# Reshaping a nanobody's interface with a Streptomyces regulator

The target is a winged helix-turn-helix transcriptional regulator from an unclassified Streptomyces.

Target sequence: MPEEVEEARRQMCRVLTTISGRWKMEILRLLNERTHRFGEFRHEIPQVTQHMLTKQLRELESDGLMDRTVYAEVSPRVESTLTDKARSP

Starting nanobody, numbered sequentially along the chain: QVQLQESGGGLVQPGGSLRLSCAASGSDGIVLGAGWYRQVPGKERELVATIFGDGSTKFADSARGRFTISRGNAKNTVYLQMNNLKPEDTAVYYCWSIGDGSGLEPTWGQGTQVTVSS

Predicted starting complex, target first:
């Protein structure tokens, strides 16, 4: 019985997140194809604002679905890459 | 928009020390990395030191053991402490920063001259 109540609560949260998470799904789709930089996301999703894209990338990283890695050997840059957790079987 | 201002350069004798400062303004994003490059005229820019968002650091071989990099209390200033300076450290030093408030593109300072000469 407590398990059923908790599952219903999780499903409601999932529905609310899914409605607000369309940008996340598109970002994950792009990352499944290759590593992306911020400007590449902006190019592929021209309707997303810089503020919204920043928010989505932060949330994906916080959820462990994506890493943002700084490289500074030649010039400083950040690349976004899927984690193993996010890859689909 | 992030703006970076370097300070603390100047003329110093071999064996001396300088502390460079890089003050950031105009951003409230998460800083993923910041650091310093240097350029001798006619040569490629050389990475000197990096401090990452988690506080970890990385140094060029030429700087390791002599330089340290740190962030200020408000995390809007990056310092490069340079000790035991040598003539080959003479260069223009540029700070840089990448934060997610600026679209993950590097922002550069205007540079500060460091000259090590007797």
């Amino acid at each position: 019985m407590p398990e059923e109540v908790e599952e219903a609560r999780r499903q409601m949260c999932r529905v609310l997140t899914t409605i607000s998470g369309r940008w996340k799904m598109e970002i994950l789709r792009l990352l499944n194809e290759r590593t992306h930089r911020f400007g590449e996301f902006r190019h592929e999703i021209p309707q997303v604002t810089q503020h919204m894209l920043t928010k989505q990338l932060r949330e994906l990283e916080s959820d462990g679905l994506m890493d943002r890695t700084v490289y500074a050997e030649v010039s400083p840059r950040v690349e976004s890459t899927l984690t193993d957790k996010a890859r689909s079987p | 928009q992030v703006q970076l201002q370097e300070s603390g350069g100047g003329l110093v004798q071999p064996g001396g020390s300088l502390r460079l400062s890089c003050a950031a303004s105009g951003s409230d994003g998460i800083v993923l990395g910041a650091g310093w490059y240097r350029q001798v005229p006619g040569k490629e820019r050389e990475l000197v030191a990096t401090i990452f968002g988690d506080g970890s650091t990385k140094f060029a071989d030429s700087a390791r053991g002599r330089f340290t990099i740190s962030r200020g209390n408000a995390k809007n200033t990056v310092y490069l402490q340079m000790n035991n300076l040598k003539p080959e450290d003479t260069a223009v030093y540029y700070c840089w920063s990448i934060g997610d408030g600026s679209g993950l593109e590097p922002t550069w300072g205007q540079g500060t001259q460091v000259t090590v000469s007797s």

All structures and effects on binding described here are computed, not measured.

## CDR3 beside the target's Phe38

The first mutant changes glycine 103 to glutamine in CDR3 of the starting nanobody, the initial template. Gly103 only grazes the target's Phe38 and Gln50. In predicted binding, the mutant outperforms the template. Gln103 rests against both residues and hydrogen-bonds to Gln50, while the binder's Glu105 gains a salt bridge to target Arg37. The longer, polar side chain probably fills space that glycine leaves empty. This mutant becomes the template.

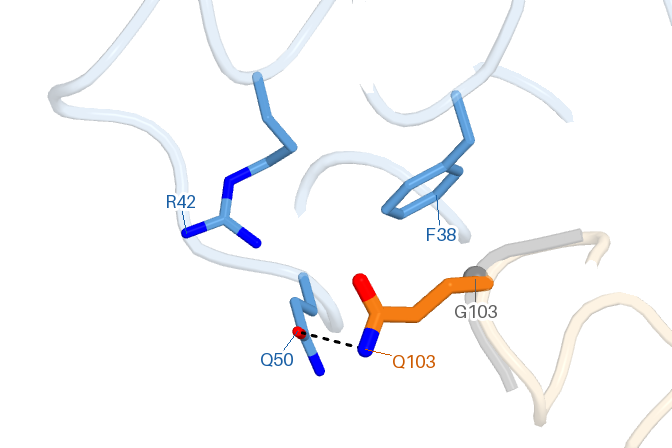
Glycine 103 to glutamine, with the old residue in gray, the new in orange, and target Phe38, Arg42 and Gln50 in blue. The close-ups each come from a single predicted structure, whose polar contacts are dashed; the text follows the consensus of the predictions, so the two can differ.

The next mutant changes serine 102 to glutamine and leucine 104 to glutamate. Ser102 has no lasting contact, whereas Leu104 lies against target Phe38 and Val78. What the pair does to modelled binding is improve it. Glu104 keeps both contacts and adds a salt bridge to target Arg68, Gln102 stays free, and Glu105 loses its bridge. The new charge pair is a plausible cause, though neither change is tested alone. Both enter the template.

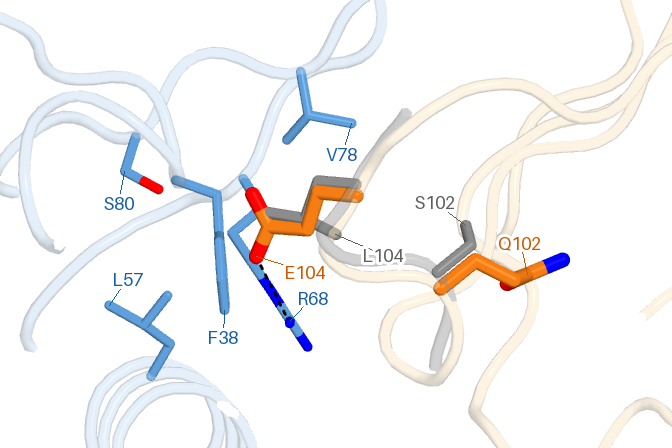
Leucine 104 to glutamate and serine 102 to glutamine, with target Phe38, Leu57, Arg68, Val78 and Ser80.

## CDR2 and CDR1 along the target's strands

Here the change is phenylalanine 52 to glycine, removing a CDR2 ring that leans on target Val70. Predicted binding is essentially unaffected. The Val70 contact disappears, and the binder's Gln103 lets go of target Gln50. Its neighbor Glu104 trades target Arg68 for a salt bridge to Arg37 and hydrogen bonds to the backbone of Phe38 and Gly39. These gains may offset the losses. The template keeps Phe52.

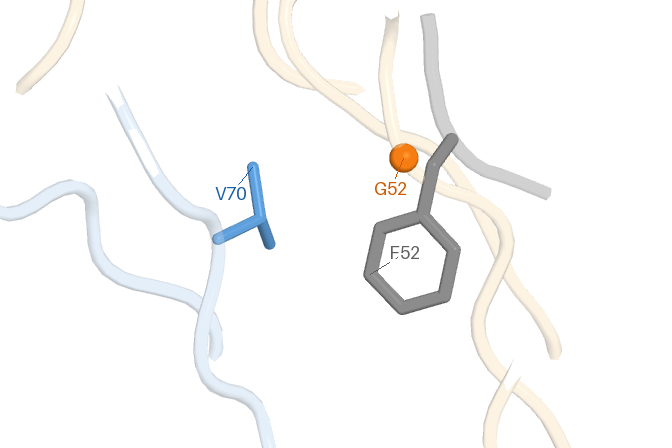
Phenylalanine 52 to glycine, beside target Val70.

Leucine 32 to proline in CDR1 comes with aspartate 100 to histidine in CDR3. Leu32 touches target Arg68 and Val78. Asp100 sits against target Thr54 and Arg68, makes a backbone hydrogen bond to Thr54, and forms salt bridges with Arg58 and Arg68. Together the changes are expected to impair binding severely, and both are dropped. No reliable bound structure emerges, but proline may distort CDR1, and histidine lacks the negative charge that suits two arginines.

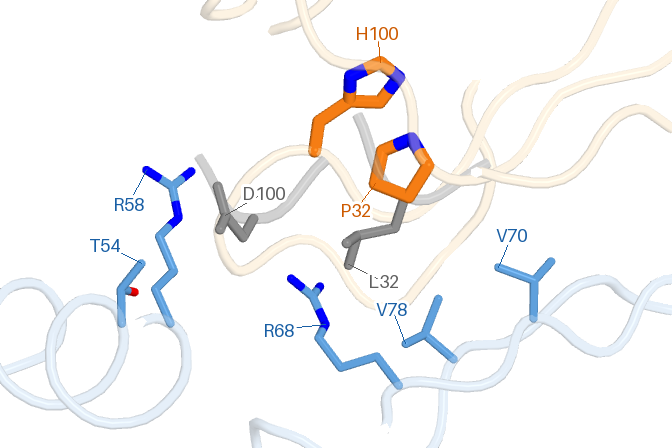
Leucine 32 to proline and aspartate 100 to histidine, with target Thr54, Arg58, Arg68, Val70 and Val78.

Another mutant combines leucine 32 to tyrosine with proline 106 to tryptophan. Leu32 meets target Arg68 and Val78, and Pro106 in CDR3 rests on target Pro76. The bottom line is far poorer predicted binding, so the template stands. The nanobody's placement is too uncertain to assign contacts. Either large ring could crowd a surface that accommodates a smaller side chain.

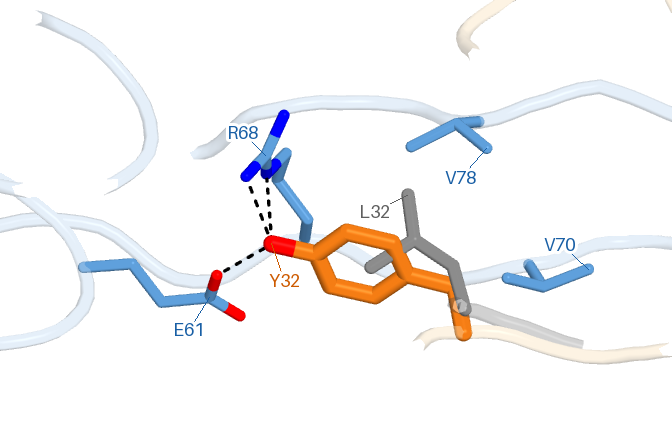
Leucine 32 to tyrosine, with target Glu61, Arg68, Val70 and Val78.

## Charge pairs with the target's Arg58, Arg68 and Glu73

Glutamate 104 to arginine reverses the charge of the binder residue that touches target Phe38 and Val78 and pairs with Arg68. In computed binding, this mutant falls far below the template, which keeps Glu104. No convincing complex forms in the prediction. Since neutral leucine is tolerated here, repulsion from Arg68 or excess length is a likelier cause than the missing salt bridge alone.

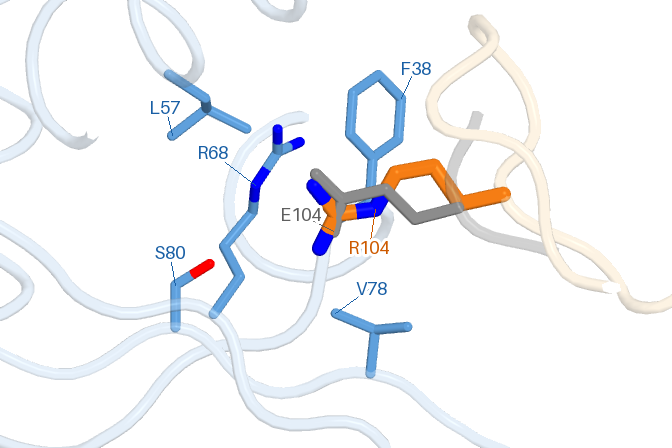
Glutamate 104 to arginine, with target Phe38, Leu57, Arg68, Val78 and Ser80.

Next come lysine 58 to glutamine and proline 106 to leucine. The binder's Lys58, in CDR2, forms a salt bridge with target Glu73, and Pro106 meets Pro76 in the same target loop. What the pair does to predicted binding is reduce it sharply, and neither change is kept. The new contacts are unresolved. Both mutants that replace Pro106 fare badly, suggesting that its rigid ring matters, but each carries a second change that could be responsible.

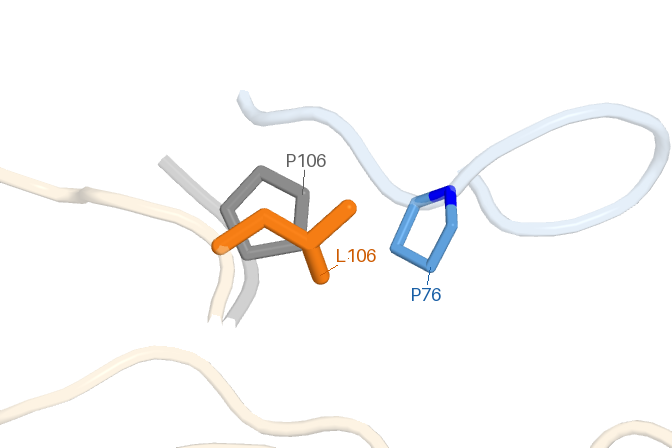
Proline 106 to leucine beside target Pro76, with the mutant laid onto the template's pose.

Here isoleucine 98 to aspartate is examined with aspartate 100 to leucine. In CDR3, Ile98 lies along target Pro76, Arg77 and Val78, while Asp100 bridges target Arg58 and Arg68. Modelled binding is greatly diminished, with no dependable bound arrangement, and the template is retained. The pair puts a charge on a largely nonpolar patch and a hydrocarbon between two positive charges, and either could be costly.

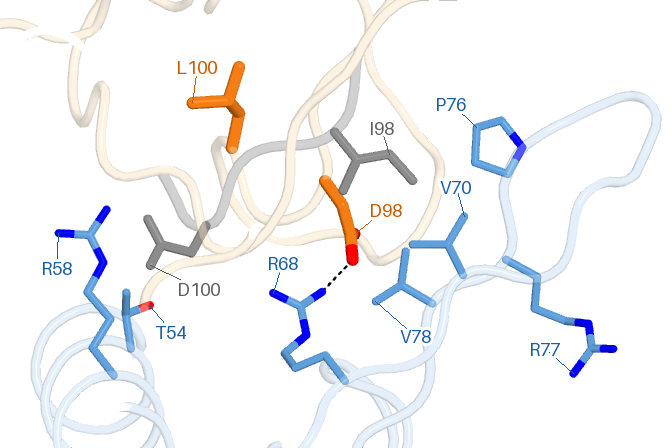
Isoleucine 98 to aspartate and aspartate 100 to leucine, with target residues including Arg58, Arg68, Pro76 and Val78.

## Loop glycines near the target's Val70 and Arg68

Glycine 33 to arginine alters a CDR1 residue that only brushes target Val70. The change is predicted to impair binding heavily and is set aside. The mutant finds no clear position on the target. A long side chain may simply not fit where glycine has only a hydrogen.

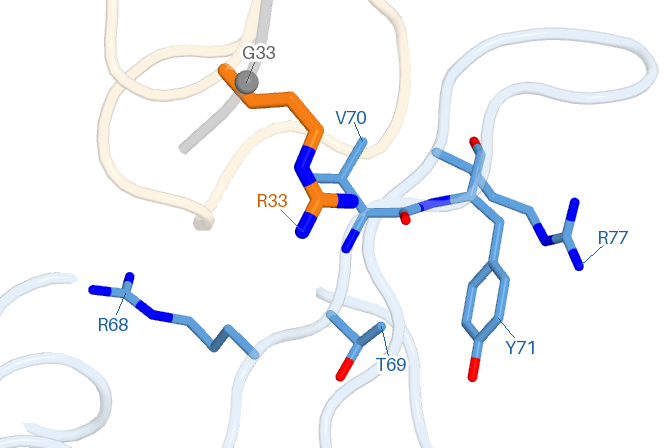
Glycine 33 to arginine, overlaid on the template's pose, with target Arg68, Thr69, Val70, Tyr71 and Arg77.

Glycine 101 to leucine alters a CDR3 residue with no persistent target contact. The result is much poorer computed binding, and Gly101 stays. Contacts do not explain this, and the mutant yields no trustworthy complex. Perhaps the loop needs glycine's flexibility to position the neighboring Asp100.

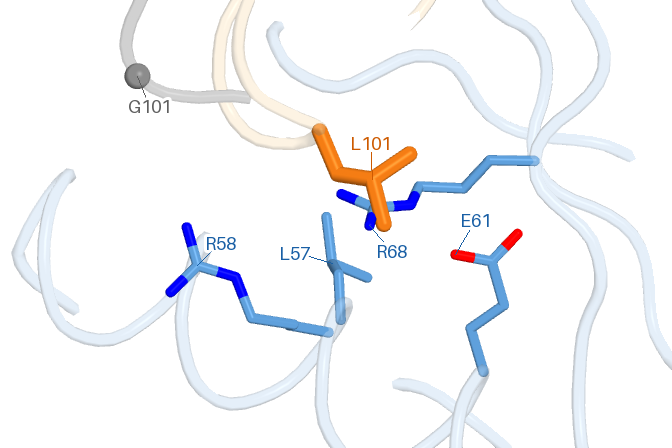
Glycine 101 to leucine, overlaid on the template's pose, with target Leu57, Arg58, Glu61 and Arg68.

## The target's surface from Ala72 to Val78

Threonine 50 to valine in CDR2 is paired with isoleucine 98 to leucine. Thr50 makes glancing contact with target Ala72, and Ile98 covers target Pro76, Arg77 and Val78. The mutant's predicted binding underperforms the template's by a wide margin, so it is discarded. Its docking is uncertain. Both changes roughly preserve size, which points to the lost hydroxyl or the shifted branch without distinguishing them.

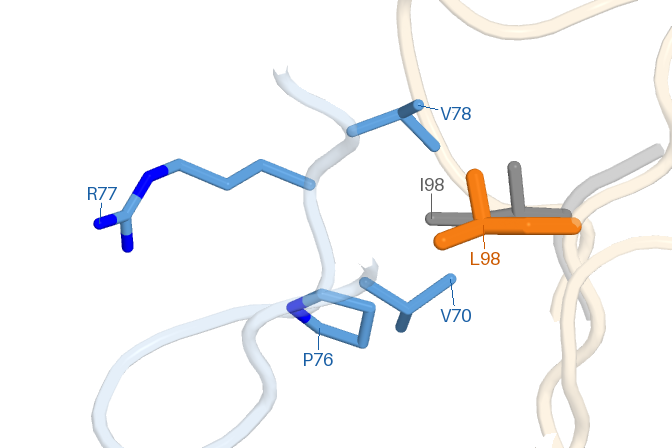
Isoleucine 98 to leucine in the double mutant, with target Val70, Pro76, Arg77 and Val78.

Isoleucine 98 to leucine is now made alone, at the same contact with target Pro76, Arg77 and Val78. Its effect on modelled binding is a steep reduction, again without a credible complex, and Ile98 remains. This change is therefore enough to account for the previous result, leaving the effect of Val50 unknown. Leucine branches one carbon farther from the backbone than isoleucine, so the site appears to select for shape as well as hydrophobicity.

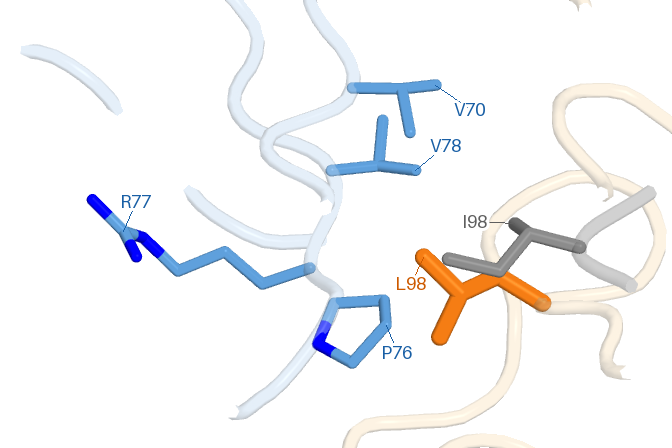
Isoleucine 98 to leucine alone, with target Val70, Pro76, Arg77 and Val78.

## CDR3 and CDR1 facing the target's Thr54, Arg68 and Val70

Here aspartate 100 to serine is examined, at the binder position that touches target Thr54 and pairs with Arg58 and Arg68. Predicted binding is strongly diminished, and the template is unchanged. No new contacts can be assigned with confidence. Serine can hydrogen-bond, but it is short and neutral, so it probably cannot replace two salt bridges.

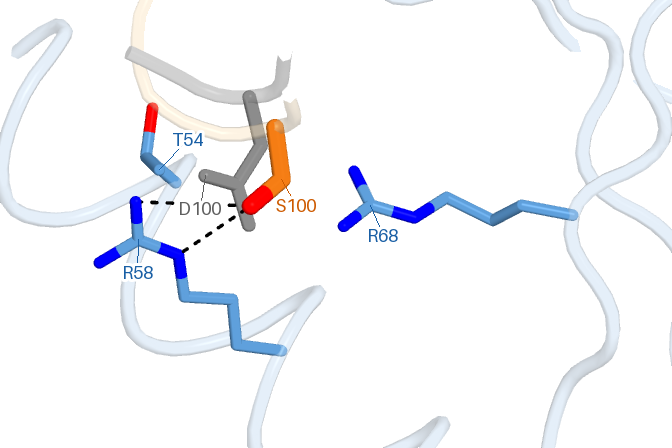
Aspartate 100 to serine, with target Thr54, Arg58 and Arg68.

Glycine 33 to methionine returns to the binder's faint contact with target Val70. It is expected to weaken binding greatly and is not adopted. The complex is poorly defined. Methionine is flexible and uncharged, so the earlier arginine result is unlikely to reflect charge alone.

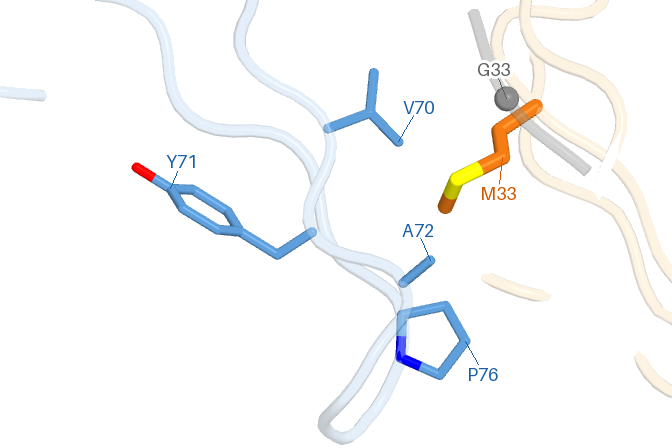
Glycine 33 to methionine, with target Val70, Tyr71, Ala72 and Pro76.

Glycine 33 to isoleucine puts a shorter, branched side chain at that same light contact with target Val70. The bottom line is far weaker predicted binding, with no settled placement, so Gly33 is kept. Three different side chains now behave alike, suggesting either too little room or a backbone shape that requires glycine.

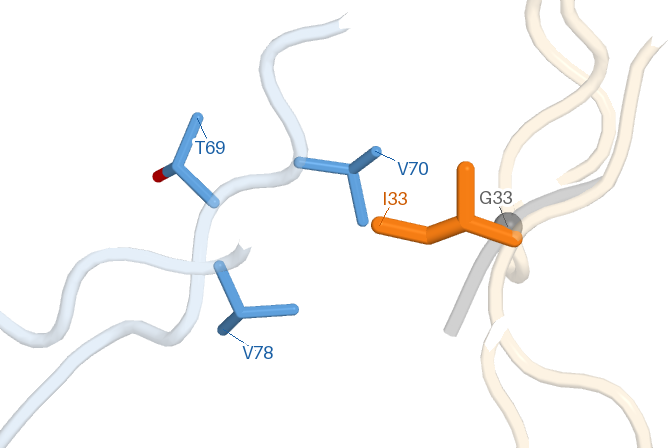
Glycine 33 to isoleucine, overlaid on the template's pose, with target Thr69, Val70 and Val78.

Glycine 99 to serine falls between the binder's Ile98 and Asp100, at a position with no stable target contact. In computed binding, this mutant outperforms the template. Ser99 has no stable contact either. Elsewhere, the binder's Glu105 regains its salt bridge with target Arg37, and framework Tyr37 loses a hydrogen bond to the backbone of target Val74. The benefit is probably indirect, perhaps because serine restricts the shapes CDR3 can take. This mutant becomes the template.

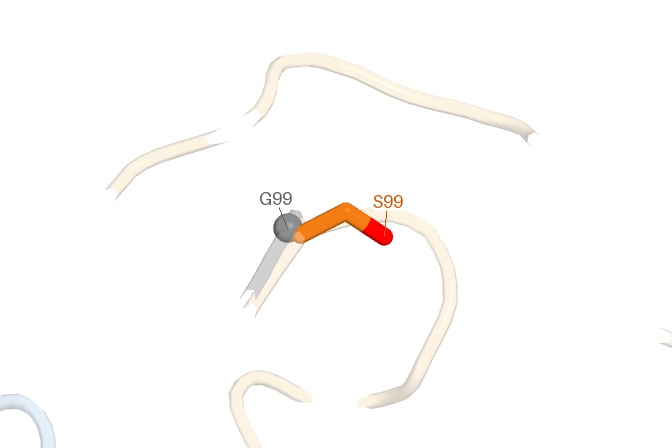
Glycine 99 to serine, with no target residue near enough to be drawn.

On this template, aspartate 100 to glutamine places a longer amide at the contact with target Thr54, Arg58 and Arg68. What it does to predicted binding is reduce it drastically, and Asp100 stays. The bound geometry is unclear. Glutamine both removes the charge and adds length, so either could disturb the pairing with the arginines.

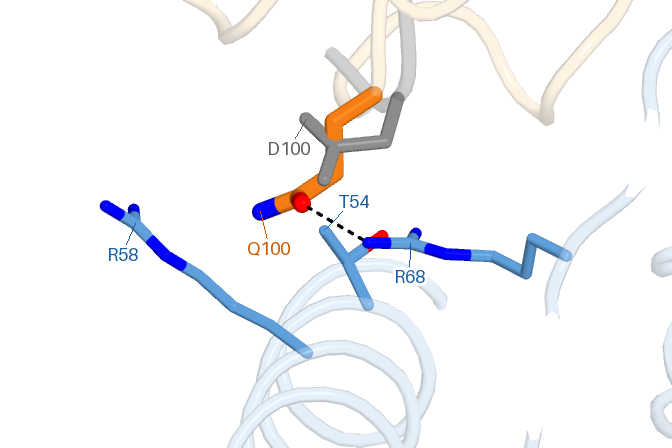
Aspartate 100 to glutamine, with target Thr54, Arg58 and Arg68.

Here aspartate 100 to asparagine is examined, keeping nearly the same shape against target Thr54, Arg58 and Arg68. Modelled binding is severely diminished, no reliable complex emerges, and the change is left out. Asparagine differs mainly in being neutral, so it gives the clearest sign that the negative charge matters, a reading that fits every replacement tried here.

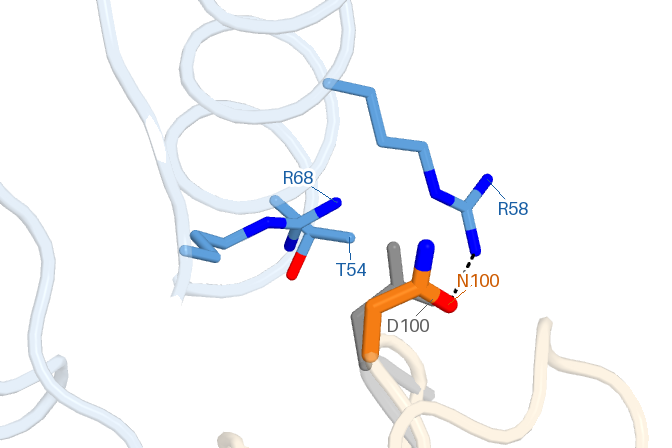
Aspartate 100 to asparagine, with target Thr54, Arg58 and Arg68.

## The whole interface

The best design carries glycine 99 to serine, serine 102 to glutamine, glycine 103 to glutamine and leucine 104 to glutamate, all in CDR3. Its predicted binding is far better than the starting nanobody's, although confidence in the modelled interface is only moderate.

Final sequence: QVQLQESGGGLVQPGGSLRLSCAASGSDGIVLGAGWYRQVPGKERELVATIFGDGSTKFADSARGRFTISRGNAKNTVYLQMNNLKPEDTAVYYCWSISDGQQEEPTWGQGTQVTVSS

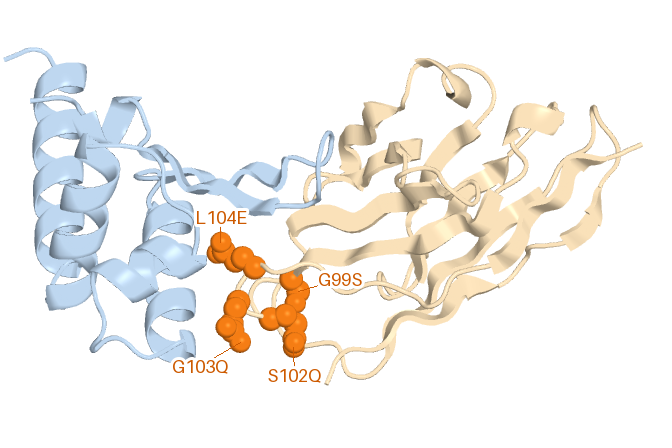
The final complex, with the target in pale blue, the binder in pale orange and side chains that differ from the start as orange spheres.

The predictions favor a binder that meets this target's arginines with acidic side chains. Asp100, between target Arg58 and Arg68, has the strongest support, while Glu104 also pairs with Arg68 and Glu105 reaches Arg37. They also favor glutamine at binder position 103, against target Phe38 and Gln50, and serine over glycine at 99.

Along the target's strands and the loop between them, the favored surface is largely nonpolar and closely fitted. The binder's Ile98 lies on target Pro76 to Val78, where even leucine is a poor substitute. Binder residues Leu32, Tyr37, Leu47, Trp96, Pro106 and Trp108 add packing, and Lys58 pairs with target Glu73, though none of these is tested alone. The ring of the binder's Phe52 appears dispensable.

The predictions argue against a neutral residue at binder position 100, a positive one at 104, and bulky replacements for Gly33 or Gly101, however little those glycines touch the target.